# Antibody Fv design against ferrous iron transport protein A

The target is ferrous iron transport protein A from Eubacteriales.

Target sequence: MLKLNECAIGGRYVVDSVQVDEGITRRLEALGVNEGTPVNILNKKGSGSVIIKVRGTRLALGKRLSDGITVREEHGV

Starting Fv, with VH and VL each numbered sequentially: VH: EVQLQQSGPELVKPGASVKMSCKASGYTFTNKLMHWVKQKPGQGLEWIGYINTRSGDTKYNEKFKGKATLTSDKSSSTAYMELSSLTSEDSAVYYCARGGSGFYWGQGTLVTVSA VL: DIVMTQSPATLSVTPGDRVSLSCRASQSILSAVHWYRQKSHESPRLLIKYASTLVSGIPSRFSGSGSGSDFTLSINSVEPEDVGVYYCQNGLTVIETFGSGTKLEIK

Computed backbone of the complex, before any changes:
Amino acid sequence: MLKLNECAIGGRYVVDSVQVDEGITRRLEALGVNEGTPVNILNKKGSGSVIIKVRGTRLALGKRLSDGITVREEHGV
Amino acid sequence: EVQLQQSGPELVKPGASVKMSCKASGYTFTNKLMHWVKQKPGQGLEWIGYINTRSGDTKYNEKFKGKATLTSDKSSSTAYMELSSLTSEDSAVYYCARGGSGFYWGQGTLVTVSA
Amino acid sequence: DIVMTQSPATLSVTPGDRVSLSCRASQSILSAVHWYRQKSHESPRLLIKYASTLVSGIPSRFSGSGSGSDFTLSINSVEPEDVGVYYCQNGLTVIETFGSGTKLEIK
């Protein structure tokens, strides 16, 4: 299990859990960041932000959010 | 497969309390909120609240504060709801539901409050 | 609280009809609407999540559409087993709210 901010740029992962404030969790899940969803890591910024691609959409997640999301390597890859 | 097995029907007198259970299987119990929902006969669905099964934190619909108390036991993967000071208005089916991407529901617990 | 308004309250149809059930949120909930069918004496069953994603095991005659505040559940050819009450749910906010339901019955 990795935190989102521990992932390699260019890597492909699967969301395992979202452990942030429940209201924020709901909004992230509505945008496609939910258990079982593949994500690609596009970039990381010095501020701690992580840029991901999920369901064809690019999302910039700040440090607090990226610290609260865990992923696993895609099964069988 | 997600399964939620609820405790059996309850026939109780006004003024009493009742505690019902919801045993979960088929997923990691501590990864999802457990919700509770009331449905009076022939009526719609009314959300009572949830418990965060990892932290023990609860959130209640204001209508049910003081009426419902939610608890859980990680070791048995079981959530509980206690209803206090029962009246005829509390007669309903009560569902537990695993949260997340839509609800997965237990079979319901019928509570009948009768003098 | 986000109010979920369903219409019609009751829909009487003949098997084979194409039907559409409406659900409106009082403010935008993105695509975070979930749809359930409740058959008589049963618990609700999740049909569609996030407006349009069909849940595994649900027949392909069910579909969902919409975003923002206006959502539709469609059944392209109603079967007798589809009788029941259909509920939409706001899945965006921490406070959970359900529509009042649409009762689908067979003439």

All structures and outcomes here come from computational prediction rather than measurement, and real binding may differ.

## Mutant 1: VH Tyr50Asn/VH Arg54Ser/VL Tyr50Phe

This triple substitution is predicted to weaken binding relative to the starting design, which is retained. In the starting complex, VH Tyr50 in CDR-H2 rests against target Glu22, nearby VH Arg54 grazes target Gln19, and VL Tyr50 in CDR-L2 lies over Glu29 and Ala30 of the target helix. The mutant cannot be placed reliably on the target. Shortening both VH side chains may remove support, while VL Phe50 keeps its ring and loses only a hydroxyl, but their effects cannot be separated.

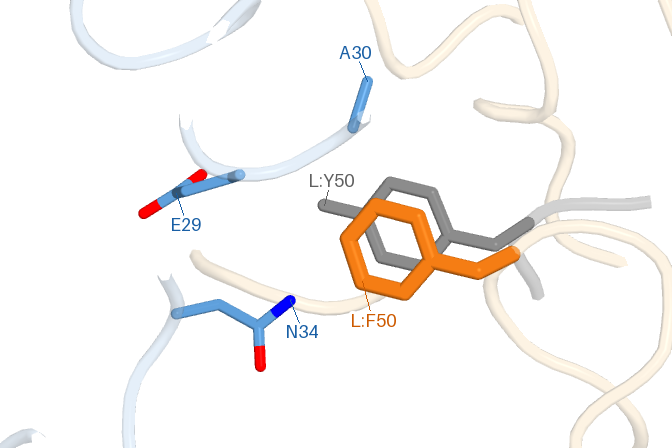
VL Tyr50Phe beside target Glu29, Ala30 and Asn34, with the old side chain in gray, the new one in orange and target residues in blue. Each close-up shows one of several predicted models, with close polar atoms joined by dashes; the discussion ignores those that don't recur across predictions.

## Mutant 2: VH Gly100Tyr

Tyrosine at this CDR-H3 position is predicted to be tolerated, with no clear gain. VH Gly100 has no consistent contact with the target. The new side chain lies against target Glu29, Asn34 and Glu35 and hydrogen-bonds to the Glu35 backbone, while VL Leu30 gains contact with target Ala30. There is evidently room for a ring here, but the added contacts do not explain the unchanged outcome. The substitution is not kept.

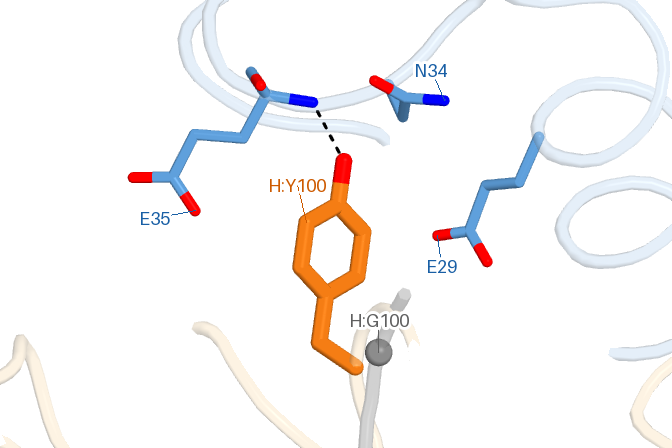
VH Gly100Tyr with target Glu29, Asn34 and Glu35.

## Mutant 3: VH His35Tyr

The mutant is inferior by the score, so the starting design stands. VH His35 in CDR-H1 only brushes target Arg26, and with tyrosine there is no dependable model of the complex. Target Arg26 forms a salt bridge with VL Glu96 and hydrogen bonds with the backbone of VL Gly91 and Thr93. A larger ring could crowd this arrangement.

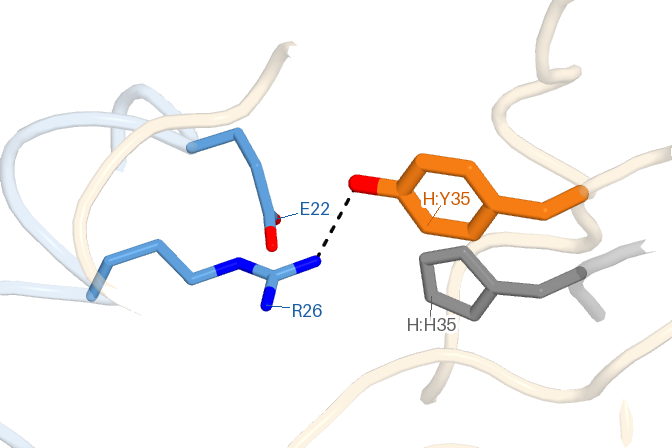
VH His35Tyr near target Glu22 and Arg26.

## Mutant 4: VH Asn31Leu/VH Gly100Tyr/VL Tyr50Asn

Together these substitutions are predicted to strengthen binding greatly, and all three are carried forward in the best design so far.

VH Tyr100 again supplies contacts that glycine lacks, this time reaching Ser17 and Val18 on a target strand as well as Glu29, Asn34 and Glu35. It also hydrogen-bonds to the backbone of target Val33. VL Asn50 exchanges the old ring's contact with target Glu29 and Ala30 for a hydrogen bond to target Asn34, a natural pairing of two amides. In CDR-H1, where VH Asn31 had no stable partner, leucine lightly touches target Met1, Asp16, Ser17 and Gln19. Its neighbor VH Lys32 gains a salt bridge to target Asp16, a hydrogen bond to that residue's backbone and contact with Ser17.

Since VH Tyr100 alone makes little difference, the gain needs at least one of the other substitutions. Perhaps the smaller VL residue lets CDR-H3 settle closer to the target, though no mutant isolates this.

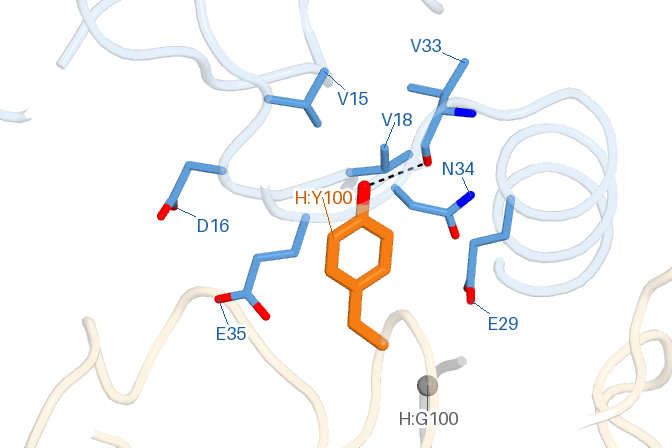
VH Gly100Tyr among target Asp16, Val18, Glu29, Val33, Asn34 and Glu35.

## Mutant 5: VL Ala32Lys

Lysine here is predicted to be severely damaging and is discarded. VL Ala32 in CDR-L1 just reaches target Ala30, and the mutant has no reliable binding position. A long, charged side chain probably fits poorly so close to the helix, where it may also meet the positive charges of target Arg26 and Arg27.

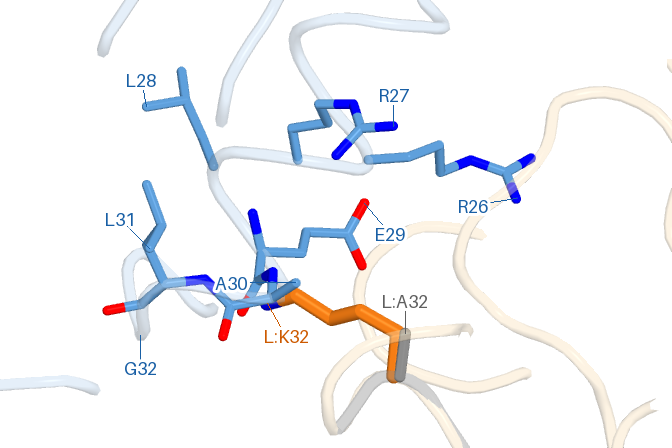
VL Ala32Lys laid onto the earlier design's pose, beside target Arg26, Arg27, Glu29 and Ala30.

## Mutant 6: VL Leu92Phe

By the score, this mutant is level with the best design so far, and leucine stays. VL Leu92 in CDR-L3 makes glancing contact with target Arg26 and Ala30. Phenylalanine sits more fully against Ala30, and VH Arg54 picks up close contact with target Gln19. The position seems to accept either hydrophobic side chain without rewarding the extra bulk.

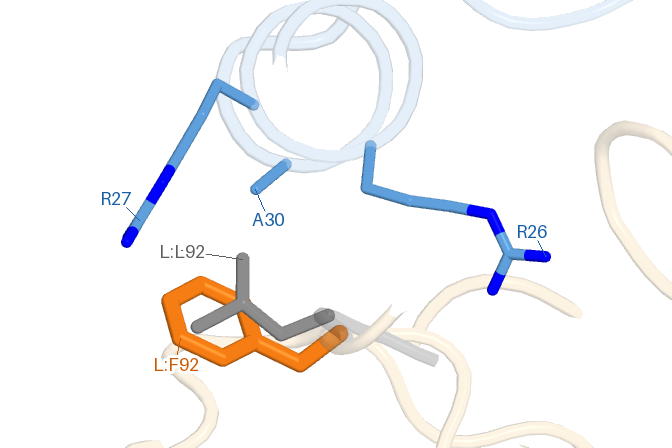
VL Leu92Phe with target Arg26, Arg27 and Ala30.

## Mutant 7: VH Arg54Gln/VH Tyr104Val/VL Thr93Glu

The combination is predicted to impair binding sharply and is dropped. Before the change, VH Arg54 hydrogen-bonds to target Gln19, VH Tyr104 in CDR-H3 skims target Glu35, and the VL Thr93 backbone hydrogen-bonds to target Arg26. Afterward, the complex cannot be modelled with confidence. Glutamate near an arginine may look attractive, but the existing bond uses the VL main chain, so a new charge need not help it. Either VH substitution could equally be responsible.

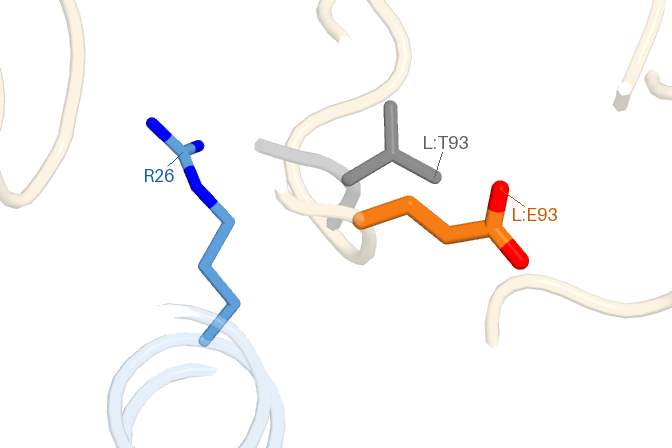
VL Thr93Glu next to target Arg26.

## Mutant 8: VH Thr30Leu/VH Ser101Leu/VL Asn50Arg

This mutant is far inferior by the score and is not kept. VH Ser101 in CDR-H3 hydrogen-bonds to target Glu29 through its own backbone, and also to target Asn34 and the Glu35 backbone. Leucine lies against Glu29 and Asn34 but makes none of those bonds. VL Arg50 preserves the bond to target Asn34 while bringing a positive charge close to target Arg55. VH Leu30 loses threonine's faint contact with target Gln19.

The binder shifts, and VH Lys32 lets go of target Asp16 and Ser17. Lost hydrogen bonds, added bulk and charge repulsion are all plausible contributors.

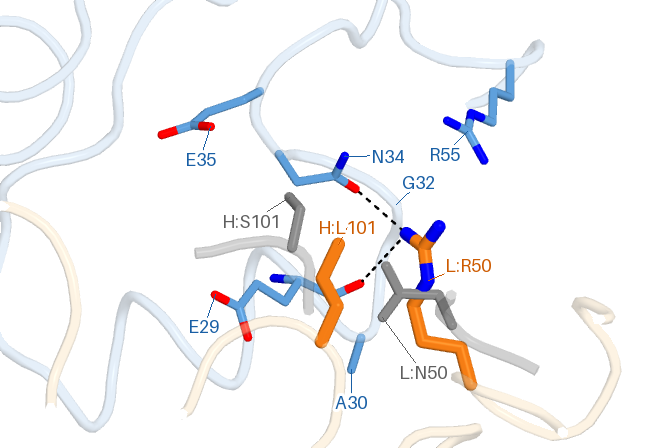
VH Ser101Leu/VL Asn50Arg with target Glu29, Asn34, Glu35 and Arg55.

## Mutant 9: VH Leu31Asn/VH Tyr100Ser/VL Asn50Tyr

A large weakening of binding is predicted, so the best design so far is unchanged. Two positions revert to their starting residues: VH Asn31 loses leucine's light contacts, and VL Tyr50 returns to target Glu29 and Ala30 in place of the bond to Asn34. VH Ser100 keeps none of the tyrosine's contacts, which suggests that a hydroxyl is of little use without the ring's reach. VH Lys32 also loses its salt bridge to target Asp16 and its contact with Ser17, and the VH Ser101 backbone no longer bonds to target Glu29. The design now resembles the start, and the outcome mirrors Mutant 4.

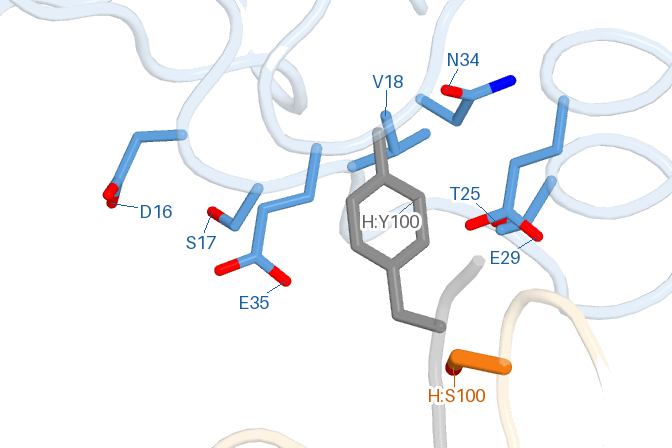
VH Tyr100Ser with target Ser17, Val18, Glu29, Asn34 and Glu35.

## Mutant 10: VH Leu31Val/VH Lys32Arg/VH Tyr100Leu

These substitutions are predicted to be highly damaging and are set aside. No trustworthy complex emerges. Valine shortens the lightly engaged VH Leu31. Arginine keeps the charge of VH Lys32, but its broader tip may not reproduce the salt bridges to both target Asp16 and Glu35. VH Leu100 lacks the flat ring and the hydroxyl of tyrosine. Any of these could matter, so the mutant does not rule out arginine by itself.

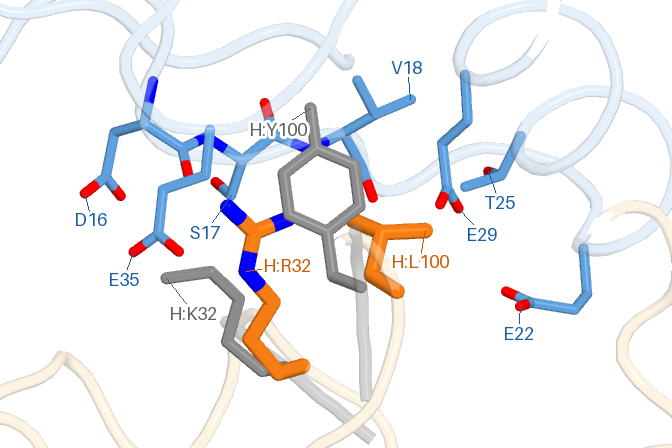
VH Tyr100Leu/VH Lys32Arg laid onto the earlier design's pose, with target Asp16, Ser17, Val18, Glu29 and Glu35.

## Mutant 11: VH Leu31Thr/VH Tyr100Ile/VL Leu30Phe

The score marks this mutant as much inferior, and none of it is retained. It replaces the light contacts of VH Leu31, the broad footing of VH Tyr100 and the CDR-L1 leucine that rests on target Ala30, leaving the binder's placement uncertain. Isoleucine can neither span the same surface as tyrosine nor donate a side-chain hydrogen bond. Serine, leucine and isoleucine at VH 100 all accompany large losses, which points toward tyrosine, although each comes with a change at VH 31 and one other position.

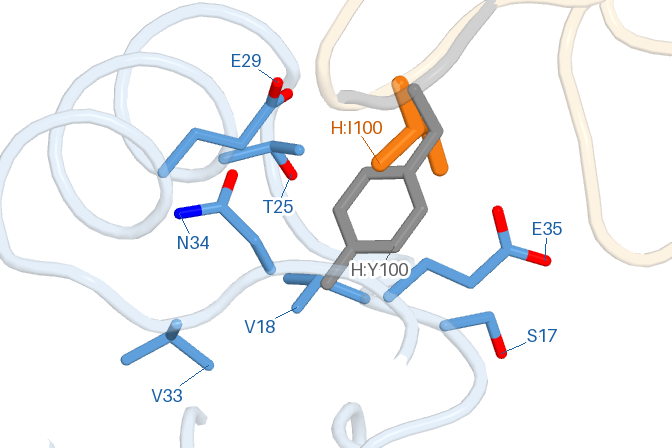
VH Tyr100Ile laid onto the earlier design's pose, with target Ser17, Val18, Glu29, Val33, Asn34 and Glu35.

## Mutant 12: VH Tyr104Ser/VL Gly91Ala/VL Leu92Lys

Binding is predicted to be heavily impaired, and the mutant is discarded. The Fv adopts a different pose. VH Ser104 loses the slight contact with target Glu35. VL Ala91 grazes target Met1 and Arg72, whereas the glycine backbone bonded to Arg26. VL Lys92 leaves target Arg26 and Ala30 for a salt bridge and a main-chain hydrogen bond with Glu73. Added bulk and positive charge in CDR-L3 may disfavor its seat beside Arg26, and the new salt bridge elsewhere does not make up for the loss.

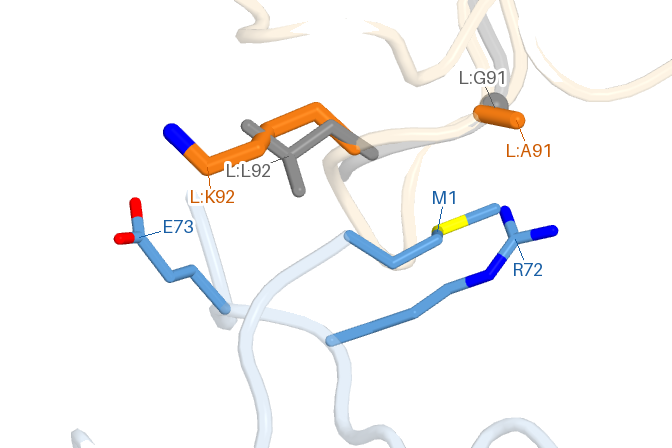
VL Leu92Lys/VL Gly91Ala with target Met1, Arg72 and Glu73, the old binder laid onto the new pose.

## Mutant 13: VH Leu33Asn

Asparagine at this CDR-H1 position is predicted to improve binding, and the mutant becomes the best design so far. VH Leu33 lies against target Glu22 but offers its carboxylate no polar partner. Asparagine is similar in size and hydrogen-bonds to both target Glu22 and Gln19. VH Asn52 in CDR-H2 also gains a bond to Gln19. The benefit belongs to this single substitution, most likely because an amide suits the polar patch better than a hydrocarbon does.

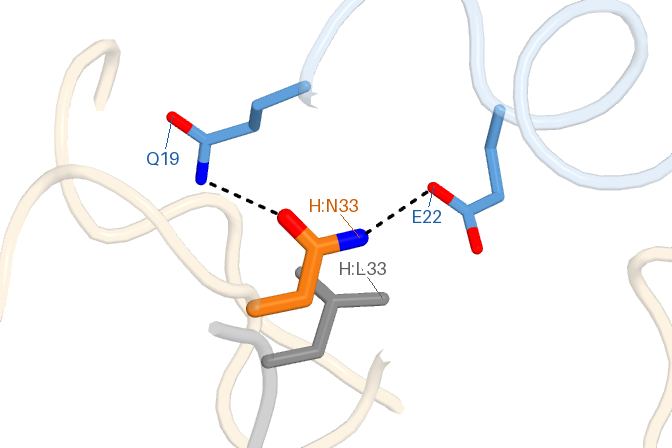
VH Leu33Asn with target Gln19 and Glu22.

## Mutant 14: VH Asn33His/VH Tyr50Asn/VL Glu96Trp

This set is predicted to weaken binding substantially and is not adopted. It removes the VH Asn33 bonds to target Gln19 and Glu22, the VH Tyr50 contact with Glu22, and the CDR-L3 salt bridge from VL Glu96 to target Arg26. The binder takes up another pose, in which VH His33 merely brushes target Gly10 and the other two new residues have no lasting contact. Replacing the acidic partner of Arg26 with a bulky neutral ring is a plausible cause, but support for Glu22 disappears at the same time.

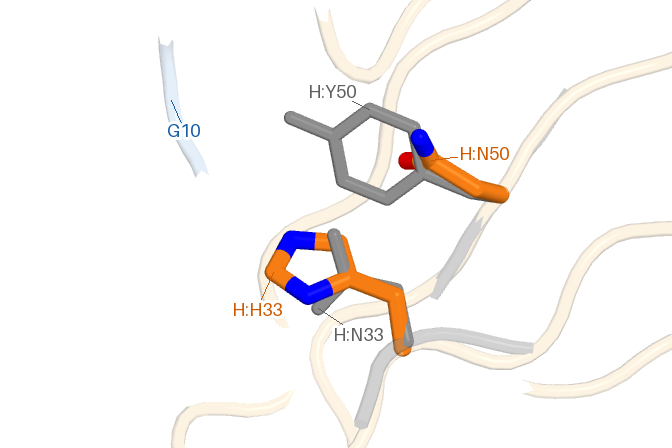
VH Asn33His/VH Tyr50Asn with target Gly10, the old binder laid onto the new pose.

## Mutant 15: VH Tyr50Leu

Leucine is inferior to tyrosine by the score, so VH Tyr50 remains. Both side chains rest against target Glu22, and the contacts alone do not explain the difference. The broader ring may cover the glutamate better or brace neighboring binder residues. That would also fit the losses in both combinations containing VH Asn50.

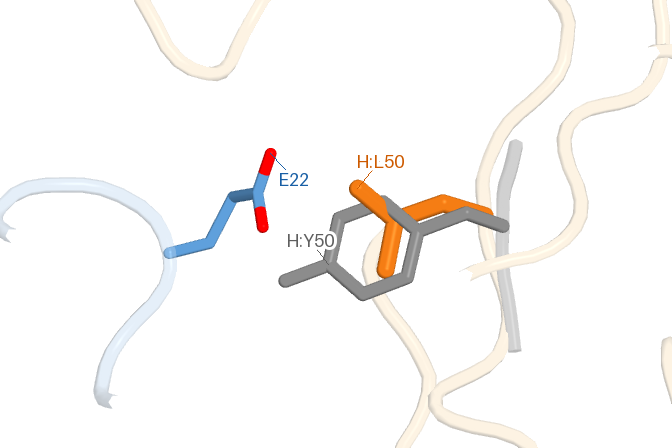
VH Tyr50Leu against target Glu22.

## The final design and what the target favors

The best design overall is Mutant 13, which carries VH Asn31Leu/VH Leu33Asn/VH Gly100Tyr/VL Tyr50Asn. It is far superior to the start by the score, although its interface is modelled with only moderate confidence.

Final Fv: VH: EVQLQQSGPELVKPGASVKMSCKASGYTFTLKNMHWVKQKPGQGLEWIGYINTRSGDTKYNEKFKGKATLTSDKSSSTAYMELSSLTSEDSAVYYCARGYSGFYWGQGTLVTVSA VL: DIVMTQSPATLSVTPGDRVSLSCRASQSILSAVHWYRQKSHESPRLLIKNASTLVSGIPSRFSGSGSGSDFTLSINSVEPEDVGVYYCQNGLTVIETFGSGTKLEIK

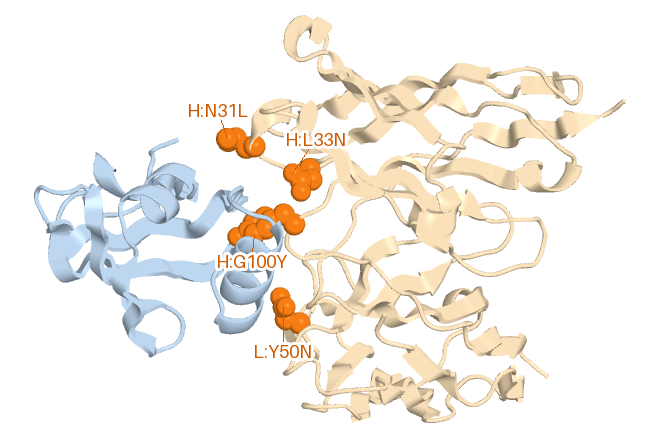
The whole final complex, with the target in pale blue, the binder in pale orange and side chains that differ from the start as orange spheres.

The predictions favor tyrosine at VH 100, spanning target Ser17, Val18, Glu29, Asn34 and Glu35 and bonding to the backbone of Val33 and Glu35. It is favored in company with VH Leu31, which ends up against target Thr70, and VL Asn50. That asparagine and VH Ser101 provide small polar partners for target Asn34.

Around target Gln19 and Glu22, the predictions favor hydrogen-bonding groups, most clearly VH Asn33, with VH Asn52 and Arg54 also engaging Gln19. VH Tyr50 and VL Val94 flank Glu22, and the tyrosine is preferred to leucine. Complementary charges complete the modelled interface: VH Lys32 pairs with target Asp16 and Glu35, VH Arg98 with Glu35, and VL Glu96 with Arg26. VL 92 accepts leucine or phenylalanine along the target helix.

The single substitutions argue against lysine at VL 32 and tyrosine at VH 35, both close to that helix. Less directly, the combinations argue against small or aliphatic residues at VH 100, a bulky hydrophobe at VH 101, positive charge near target Arg55, and changes to CDR-L3 that disturb its hold on target Arg26.